A phenylalanine in a loop, beside a short strand and a hydrophobic patch, marks this site on a ParB/Sulfiredoxin domain-containing protein from candidate-phyla bacteria.

The target sequence, possibly a single domain, is: MKSYVKIVDINQIKQHEQIRKGHLKEIKSQIEADGFINDPIIVDANTMIILDGHHRYNALKQLGLSFSPVFL

The starting minibinder, 73 residues long, is: MVEEIKKLIKEFVKLRPEKIGKGKVEEIEVEEEKGIFQAFYKVKGKEYQKAFFVLNSEESKAKLLKRNIKKLQ

The predicted pose of the binder on its target:
Amino acid sequence: MKSYVKIVDINQIKQHEQIRKGHLKEIKSQIEADGFINDPIIVDANTMIILDGHHRYNALKQLGLSFSPVFL
Amino acid sequence: MVEEIKKLIKEFVKLRPEKIGKGKVEEIEVEEEKGIFQAFYKVKGKEYQKAFFVLNSEESKAKLLKRNIKKLQ
Repeated sequence: MKSYVKIVDINQIKQHEQIRKGHLKEIKSQIEADGFINDPIIVDANTMIILDGHHRYNALKQLGLSFSPVFL
Repeated sequence: MVEEIKKLIKEFVKLRPEKIGKGKVEEIEVEEEKGIFQAFYKVKGKEYQKAFFVLNSEESKAKLLKRNIKKLQ
């Protein structure tokens, strides 16, 4: 399982879903306090579109990360 | 500084914070790429678990880890 998680430039990831801003704020706060996440962002390898983890992705981006753990 | 962060992550994971899981944590390995640290470990002997440490600066990572370790002790 760990061989499929890659560290990807966060700007190469595409998002098409609308984000609930209240939930995003909660997720961002949790990541700031923890310093970690348990699950990578799930991304389609062919399109680079997010399949799962939209709020985590946006939270990482708002926190200023250049890279994100991604499951392709 | 990378090796210091890896040691702190191992110590933190061993203390079994809520999000790491219940039971004895074993076989902890930590790898780093692009400032992101991935911890791999087992809980209850055979369960594979992981955590991705994602904060940007090494100083911030070390400070946060030390603080969280202290809270768990």

All structures and outcomes here come from computer predictions of the interface, not from measurement. Each mutant is made from the baseline, the best binder so far. Mutations are always in the binder, and the residues they contact belong to the target.

What does K19Q+E33L+F52K do, given that Lys19 forms a salt bridge with target Asp34, Glu33 touches Ile7, and Phe52 pairs backbones with Ile37 while lying against Val5, Pro40 and Pro69? It ranks far worse, and the binder cannot be placed reliably. A charge in the ring's largely hydrophobic surroundings is a plausible cause.

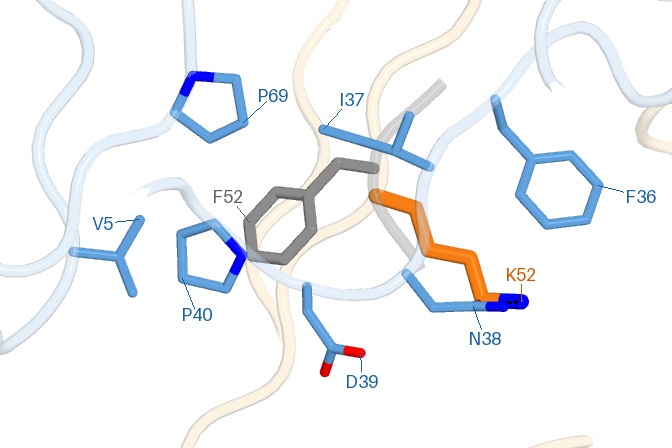
F52K is shown with the old side chain gray, the new one orange, and target residues, including Val5, Ile37 and Pro69, blue. Each close-up shows one of several predicted models, with close polar atoms joined by dashes; a bond that most other predictions lack is treated as absent in the text.

How does F12V+K34A+F52L+N56E fare, altering Phe52 along with Phe12 on target Phe36, Lys34 on Ile7 and Phe67, and Asn56 near Gly64? Computed binding drops steeply, leaving no dependable pose. Shrinking three contacting side chains probably removes too much surface.

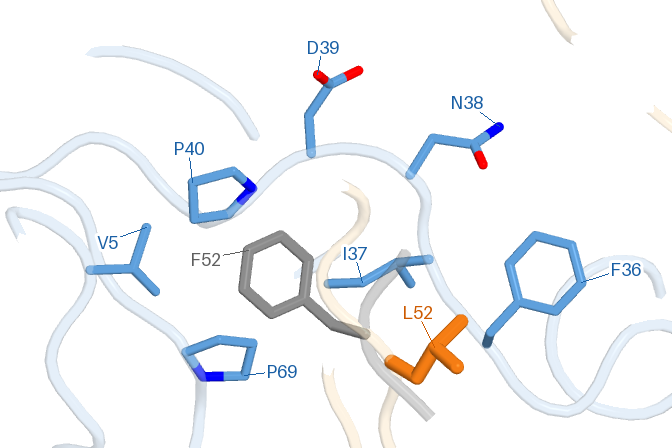
F52L is shown with target Val5, Ile37, Pro40 and Pro69.

What about F40L+F52E+V54L+N56I, where Phe40 touches target Lys2, and Val54 bonds to Gly35 through its backbone while touching Leu60, Leu65 and Pro69? This mutant ranks worse. The binder shifts, and positions 52 and 54 only graze the target, perhaps because glutamate resists burial.

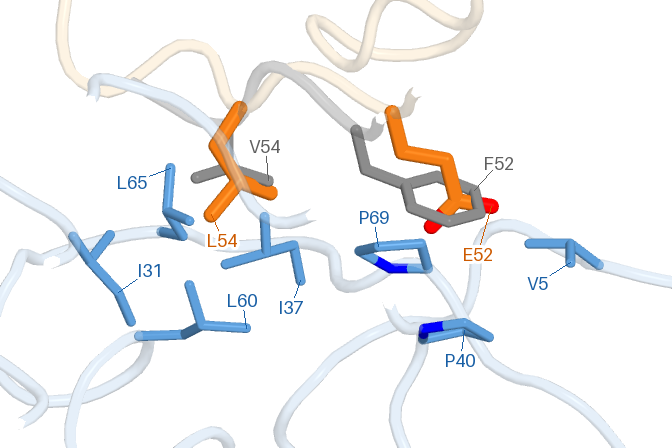
F52E+V54L appears beside target Ile37, Leu60, Leu65 and Pro69.

And F52I+V54M+N56Q, which changes the same two residues on the hydrophobic patch? It is inferior by the score. Met54 adds target Phe36 and Ile37, and Gln56 bonds to the Gly64 backbone, but Ile52 keeps only its backbone pairing and Pro69. The gains apparently cannot replace the ring.

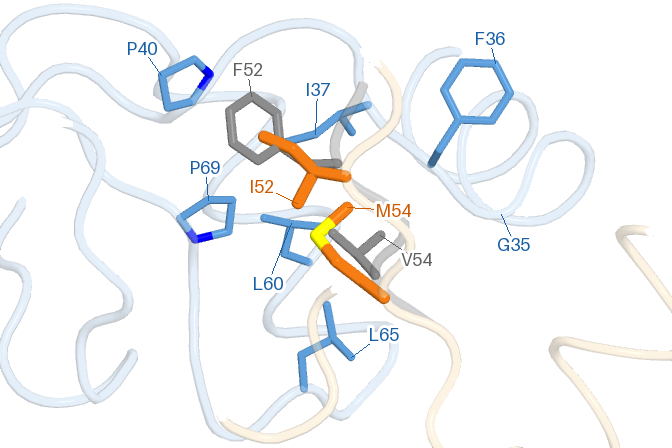
F52I+V54M is drawn with target Phe36, Ile37, Leu60 and Pro69.

What follows from F53W+L64I+R67S, with Phe53 resting on target Phe36, and the binder's helical Leu64 and Arg67 skimming Ala33? It is predicted to be very damaging, and no credible complex emerges. Tryptophan may be too bulky, although its effect is not isolated.

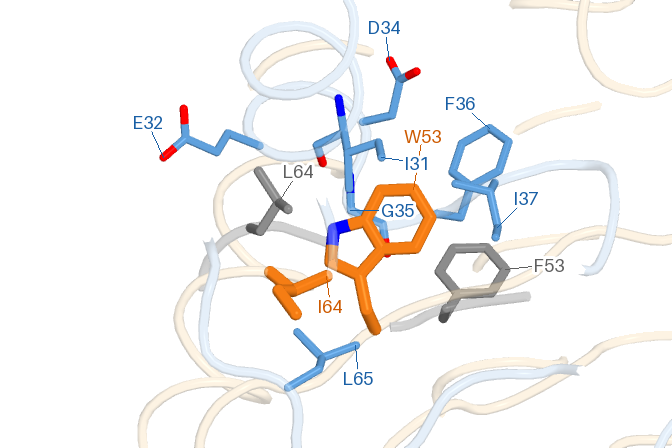
F53W+L64I is laid onto the earlier design's pose, near target Asp34, Gly35 and Phe36.

How does K50P+A51M+L55N+K61Q compare, when Lys50's backbone bonds to target Asn38, Ala51 touches Phe36, Leu55 touches Gly35, and Lys61 has no lasting partner? It ranks better and becomes the baseline. Pro50 loses that bond, but binder Gln49 now hydrogen-bonds to Asp39 and the Asn38 backbone. Met51 may also cover more of Phe36 than alanine can, while Asn55 and Gln61 make only glancing contact.

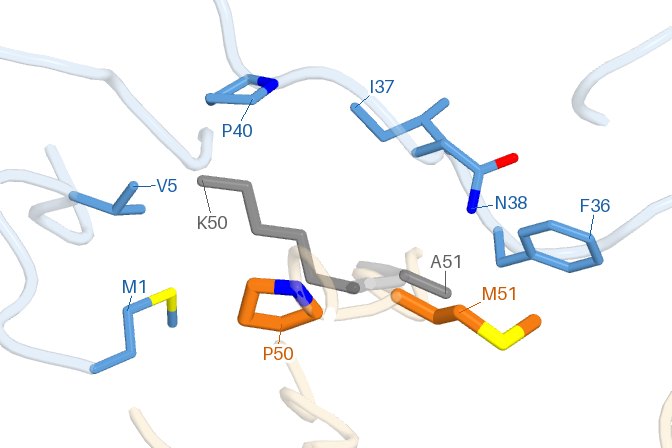
A51M+K50P is shown with target Phe36, Ile37 and Asn38.

What does V54L+E58L do, with Val54 against target Leu60 and Leu65, and Glu58 making no regular contact? Computed binding goes up, and both mutations are carried forward. Leu54 keeps the Gly35 backbone bond and also reaches Ile37 and Pro69, while binder Gln61 gains a bond to Gly35. Since Leu58 stays off the interface, fuller filling of the patch is the likelier explanation. The earlier mutant containing V54L may have been held back by F52E.

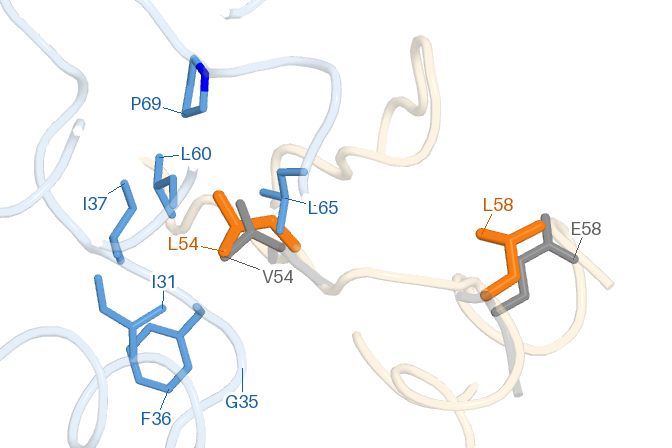
V54L+E58L is shown with target Ile37, Leu60, Leu65 and Pro69.

Where does F53P+L54G land, replacing the binder's ring on target Phe36 and the leucine beside it? It ranks far worse, with no trustworthy pose. Proline lacks a backbone NH and glycine a side chain, so both strand geometry and hydrophobic contact probably suffer.

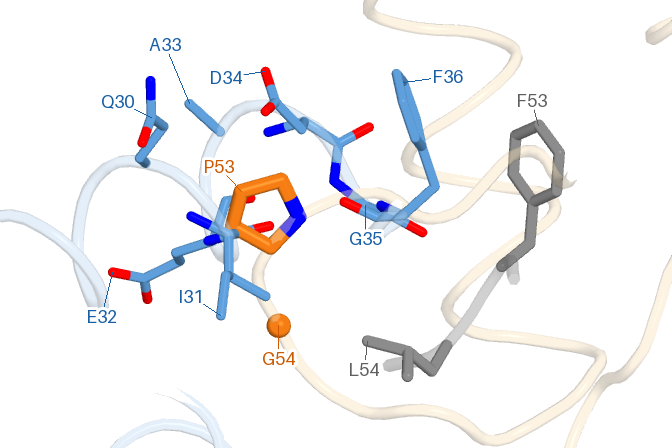
F53P+L54G is overlaid on the earlier design's pose, by target Ile31, Gly35 and Phe36.

What happens with L54Y+Q61H, at two positions that both bond to target Gly35? It is predicted to diminish binding greatly. Tyr54 keeps its backbone bond but loses Pro69, and His61 gives up its hydrogen bond. A rigid phenol may fit the patch less well than leucine.

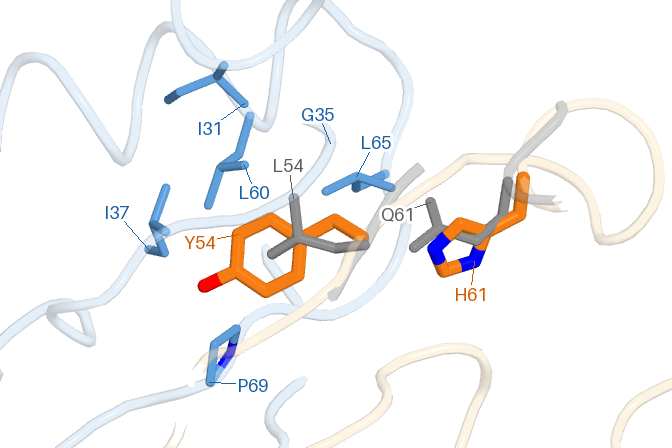
L54Y+Q61H appears with target Gly35, Leu60 and Leu65.

How about I36V+E47G+Q61E, where Ile36 lies against target Ile7, Phe67 and Ser68, Glu47 touches Met1, and Gln61 bonds to Gly35? It is far inferior by the score. The Ser68 and Met1 contacts and that bond disappear, and binder Leu54 loses Ile37 and Pro69. Several small losses seem to add up.

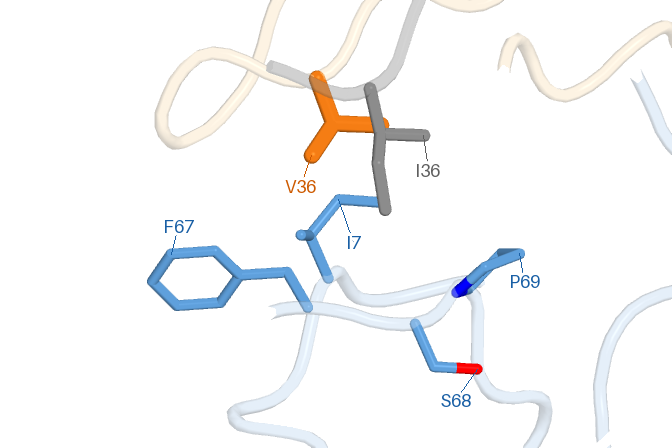
I36V is drawn with target Ile7, Phe67 and Ser68.

What is the effect of L54D+Q61M, again changing the leucine on the patch and the glutamine at target Gly35? Computed binding falls sharply. Asp54 only brushes Leu65, Met61 has no stable partner, and the binder slides so that its Met51, instead of Phe52, pairs with Ile37. The cost of burying a carboxylate could drive this slip.

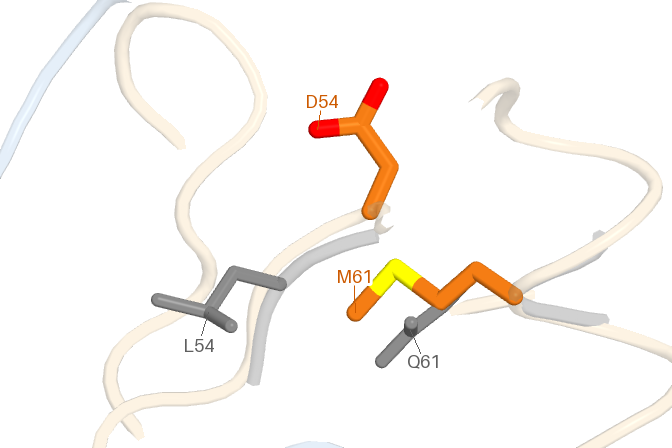
L54D+Q61M is shown with the old binder laid onto the new pose and no target residue close enough to draw.

What comes of Q38I+Q49S+N55I+N68R, given that Gln49 bonds to target Asn38 and Asp39, Asn68 bonds to Ala33, and the other two make faint contact? The mutant ranks much worse. Both isoleucines find contacts and Arg68 adds a salt bridge to Asp34, but Ser49 loses Asp39 and binder Phe52 loses Val5 and Asn38. Gains at the rim apparently do not repay a looser center.

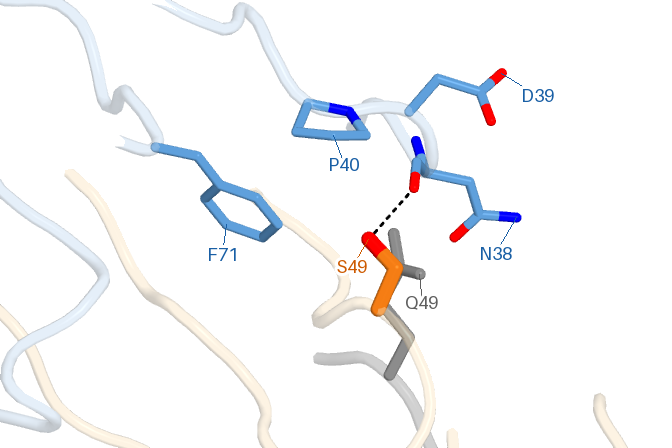
Q49S is shown beside target Asn38 and Asp39.

How does E33Q+F53M+L54P turn out, changing residues on target Ile7, Phe36 and the hydrophobic patch, respectively? It is predicted to be highly damaging. Gln33 still touches Ile7, but Met53 takes over the patch and the Gly35 bond as the strand slips by one residue. Proline's inability to donate a backbone hydrogen bond probably contributes.

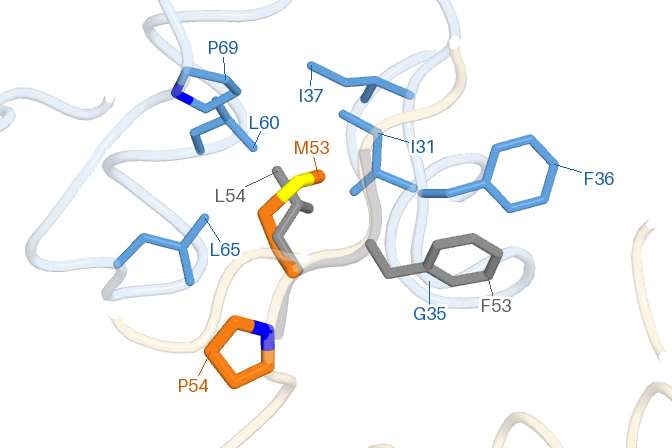
F53M+L54P appears with target Gly35, Phe36, Ile37 and Leu65.

And Q38F+F40Y, in the binder's second strand, where Gln38 skims target Val5 and Ile7, and Phe40 skims Met1? Computed binding goes down markedly. Phe38 settles against Val5, Ile7 and Pro69, Tyr40 has no consistent partner, and binder Met51 again takes the Ile37 pairing. The new ring may compete for the space binder Phe52 uses.

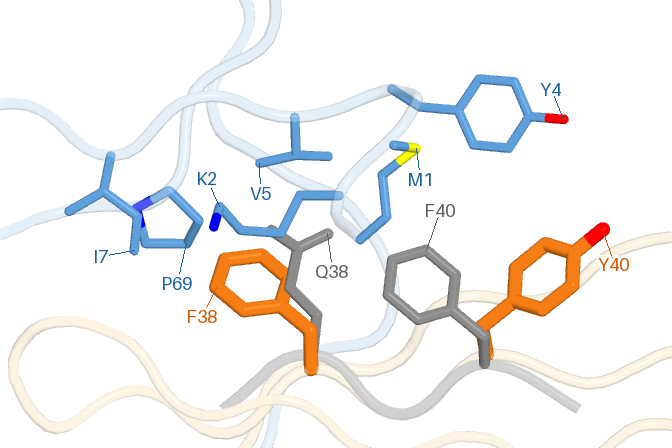
Q38F+F40Y is drawn with target Met1, Val5, Ile7 and Pro69.

What does E33Y+F52L+L64R bring, with Glu33 on target Ile7, Phe52 paired with Ile37, and Leu64 on Ala33? It ranks far worse. Tyr33 keeps Ile7 and Arg64 meets Gly35, but Leu52 loses the pairing and the ring's contacts. Hydrophobicity alone seems insufficient at position 52.

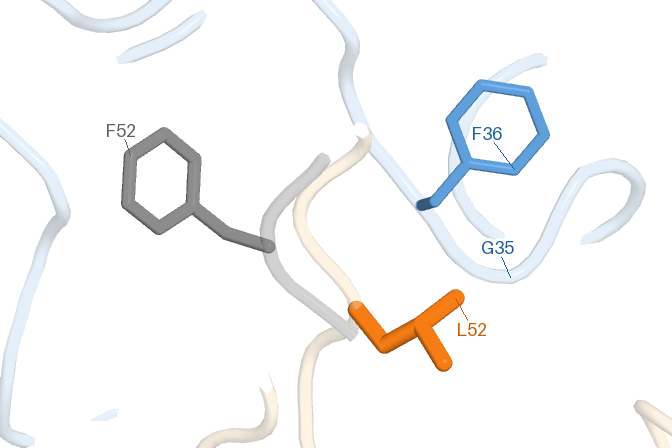
F52L is shown near target Gly35 and Phe36, with the old binder laid onto the new pose.

How does F40L+V43P+L64I fare, when Phe40 grazes target Met1, Val43 has no regular partner, and Leu64 touches Ala33? It is superior by the score and becomes the baseline. Leu40 rests against Met1, Ile64 sits more lightly on the target, and binder Lys19 and Ile20 regain Asp34 and Phe36, respectively. A subtle reseating may explain the gain, which also suggests that F40L and L64I were not the main trouble in earlier mutants.

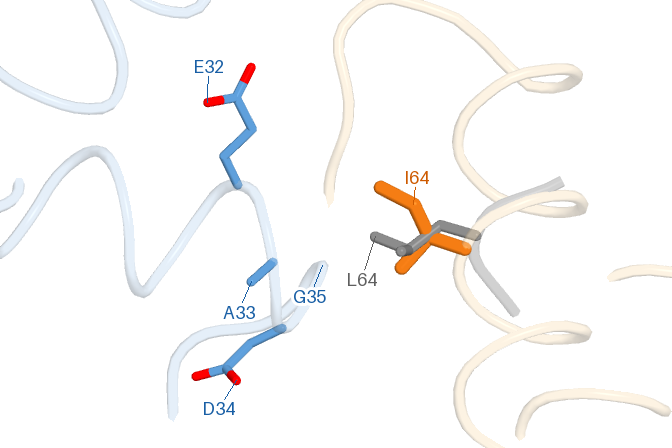
L64I appears beside target Glu32, Ala33, Asp34 and Gly35.

What about V30F+F52K, with Val30 just reaching target Met1, and Phe52 among Val5, Ile37, Pro40 and Pro69? Predicted binding diminishes severely, and the binder finds no convincing position. As before, lysine in place of the ring is the likely cause.

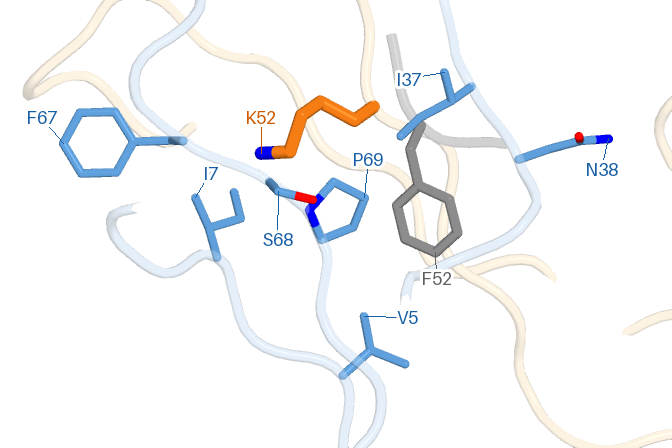
F52K is shown with target Val5, Ile37 and Pro69.

Where does E31H+L54V rank, changing Glu31 on target Met1 and returning Leu54, on the patch, to valine? It ranks far worse. His31 moves to Tyr4, while Val54 keeps the Gly35 bond and gains Ile31 but loses Ile37, Leu60 and Pro69. This supports the value of leucine's longer reach, though histidine may share the blame.

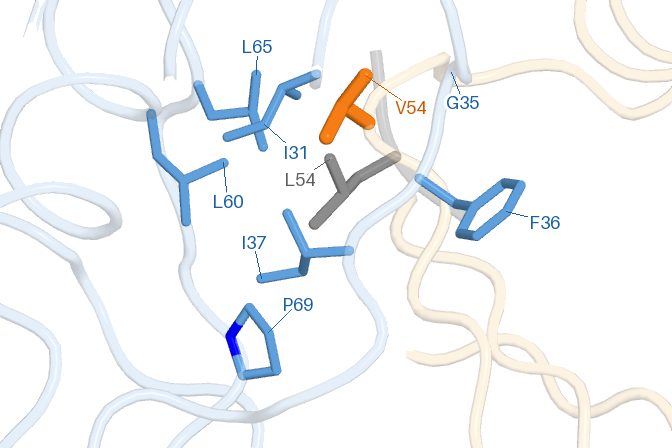
L54V is drawn with target Ile31, Gly35, Ile37 and Leu60.

What results from E31G+K34F+I36A, where Glu31 touches target Met1, and Lys34 and Ile36 both cover Ile7 and Phe67? It is predicted to be strongly damaging. Phe34 keeps both partners, but Ala36 retains only Ile7, and several binder contacts with Met1 vanish. Smaller side chains probably loosen this flank of the sheet.

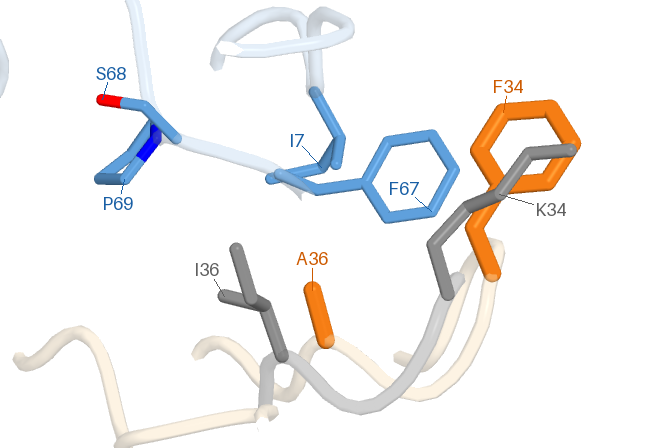
I36A+K34F appears with target Ile7, Phe67 and Ser68.

The best design overall carries F40L+V43P+K50P+A51M+V54L+L55N+E58L+K61Q+L64I and ranks far better than the start.

Its sequence is: MVEEIKKLIKEFVKLRPEKIGKGKVEEIEVEEEKGIFQALYKPKGKEYQPMFFLNNSLESQAKILKRNIKKLQ

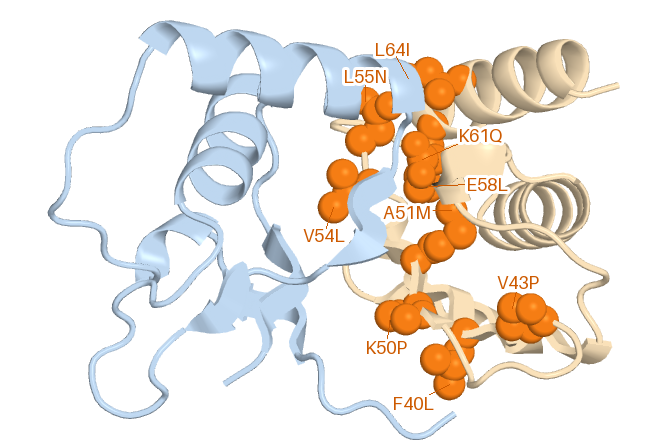
The final complex shows the target in pale blue and the binder in pale orange, with side chains that differ from the start as orange spheres.

What, then, does this target want from a binder? The predictions favor backbone pairing of binder position 52 with target Ile37, and of position 54 with Gly35. Phenylalanine is preferred at 52, spreading over target Val5, Pro40 and Pro69, and leucine at 54, reaching Ile37, Leu60, Leu65 and Pro69. Hydrophobic binder residues Phe12, Ile20, Met51 and Phe53 surround target Phe36, while binder Ile36 covers Ile7 and Phe67. Polar contacts suit the rim, where binder Lys19 and Asn68 engage target Asp34.

The predictions disfavor charge at binder positions 52 or 54, smaller side chains at 36, 52 or 54, proline at 53 or 54, and added aromatic bulk at 38, 53 or 54. Because every mutant combines mutations, these preferences remain inferences, firmest at 52 and 54, where the pattern recurs.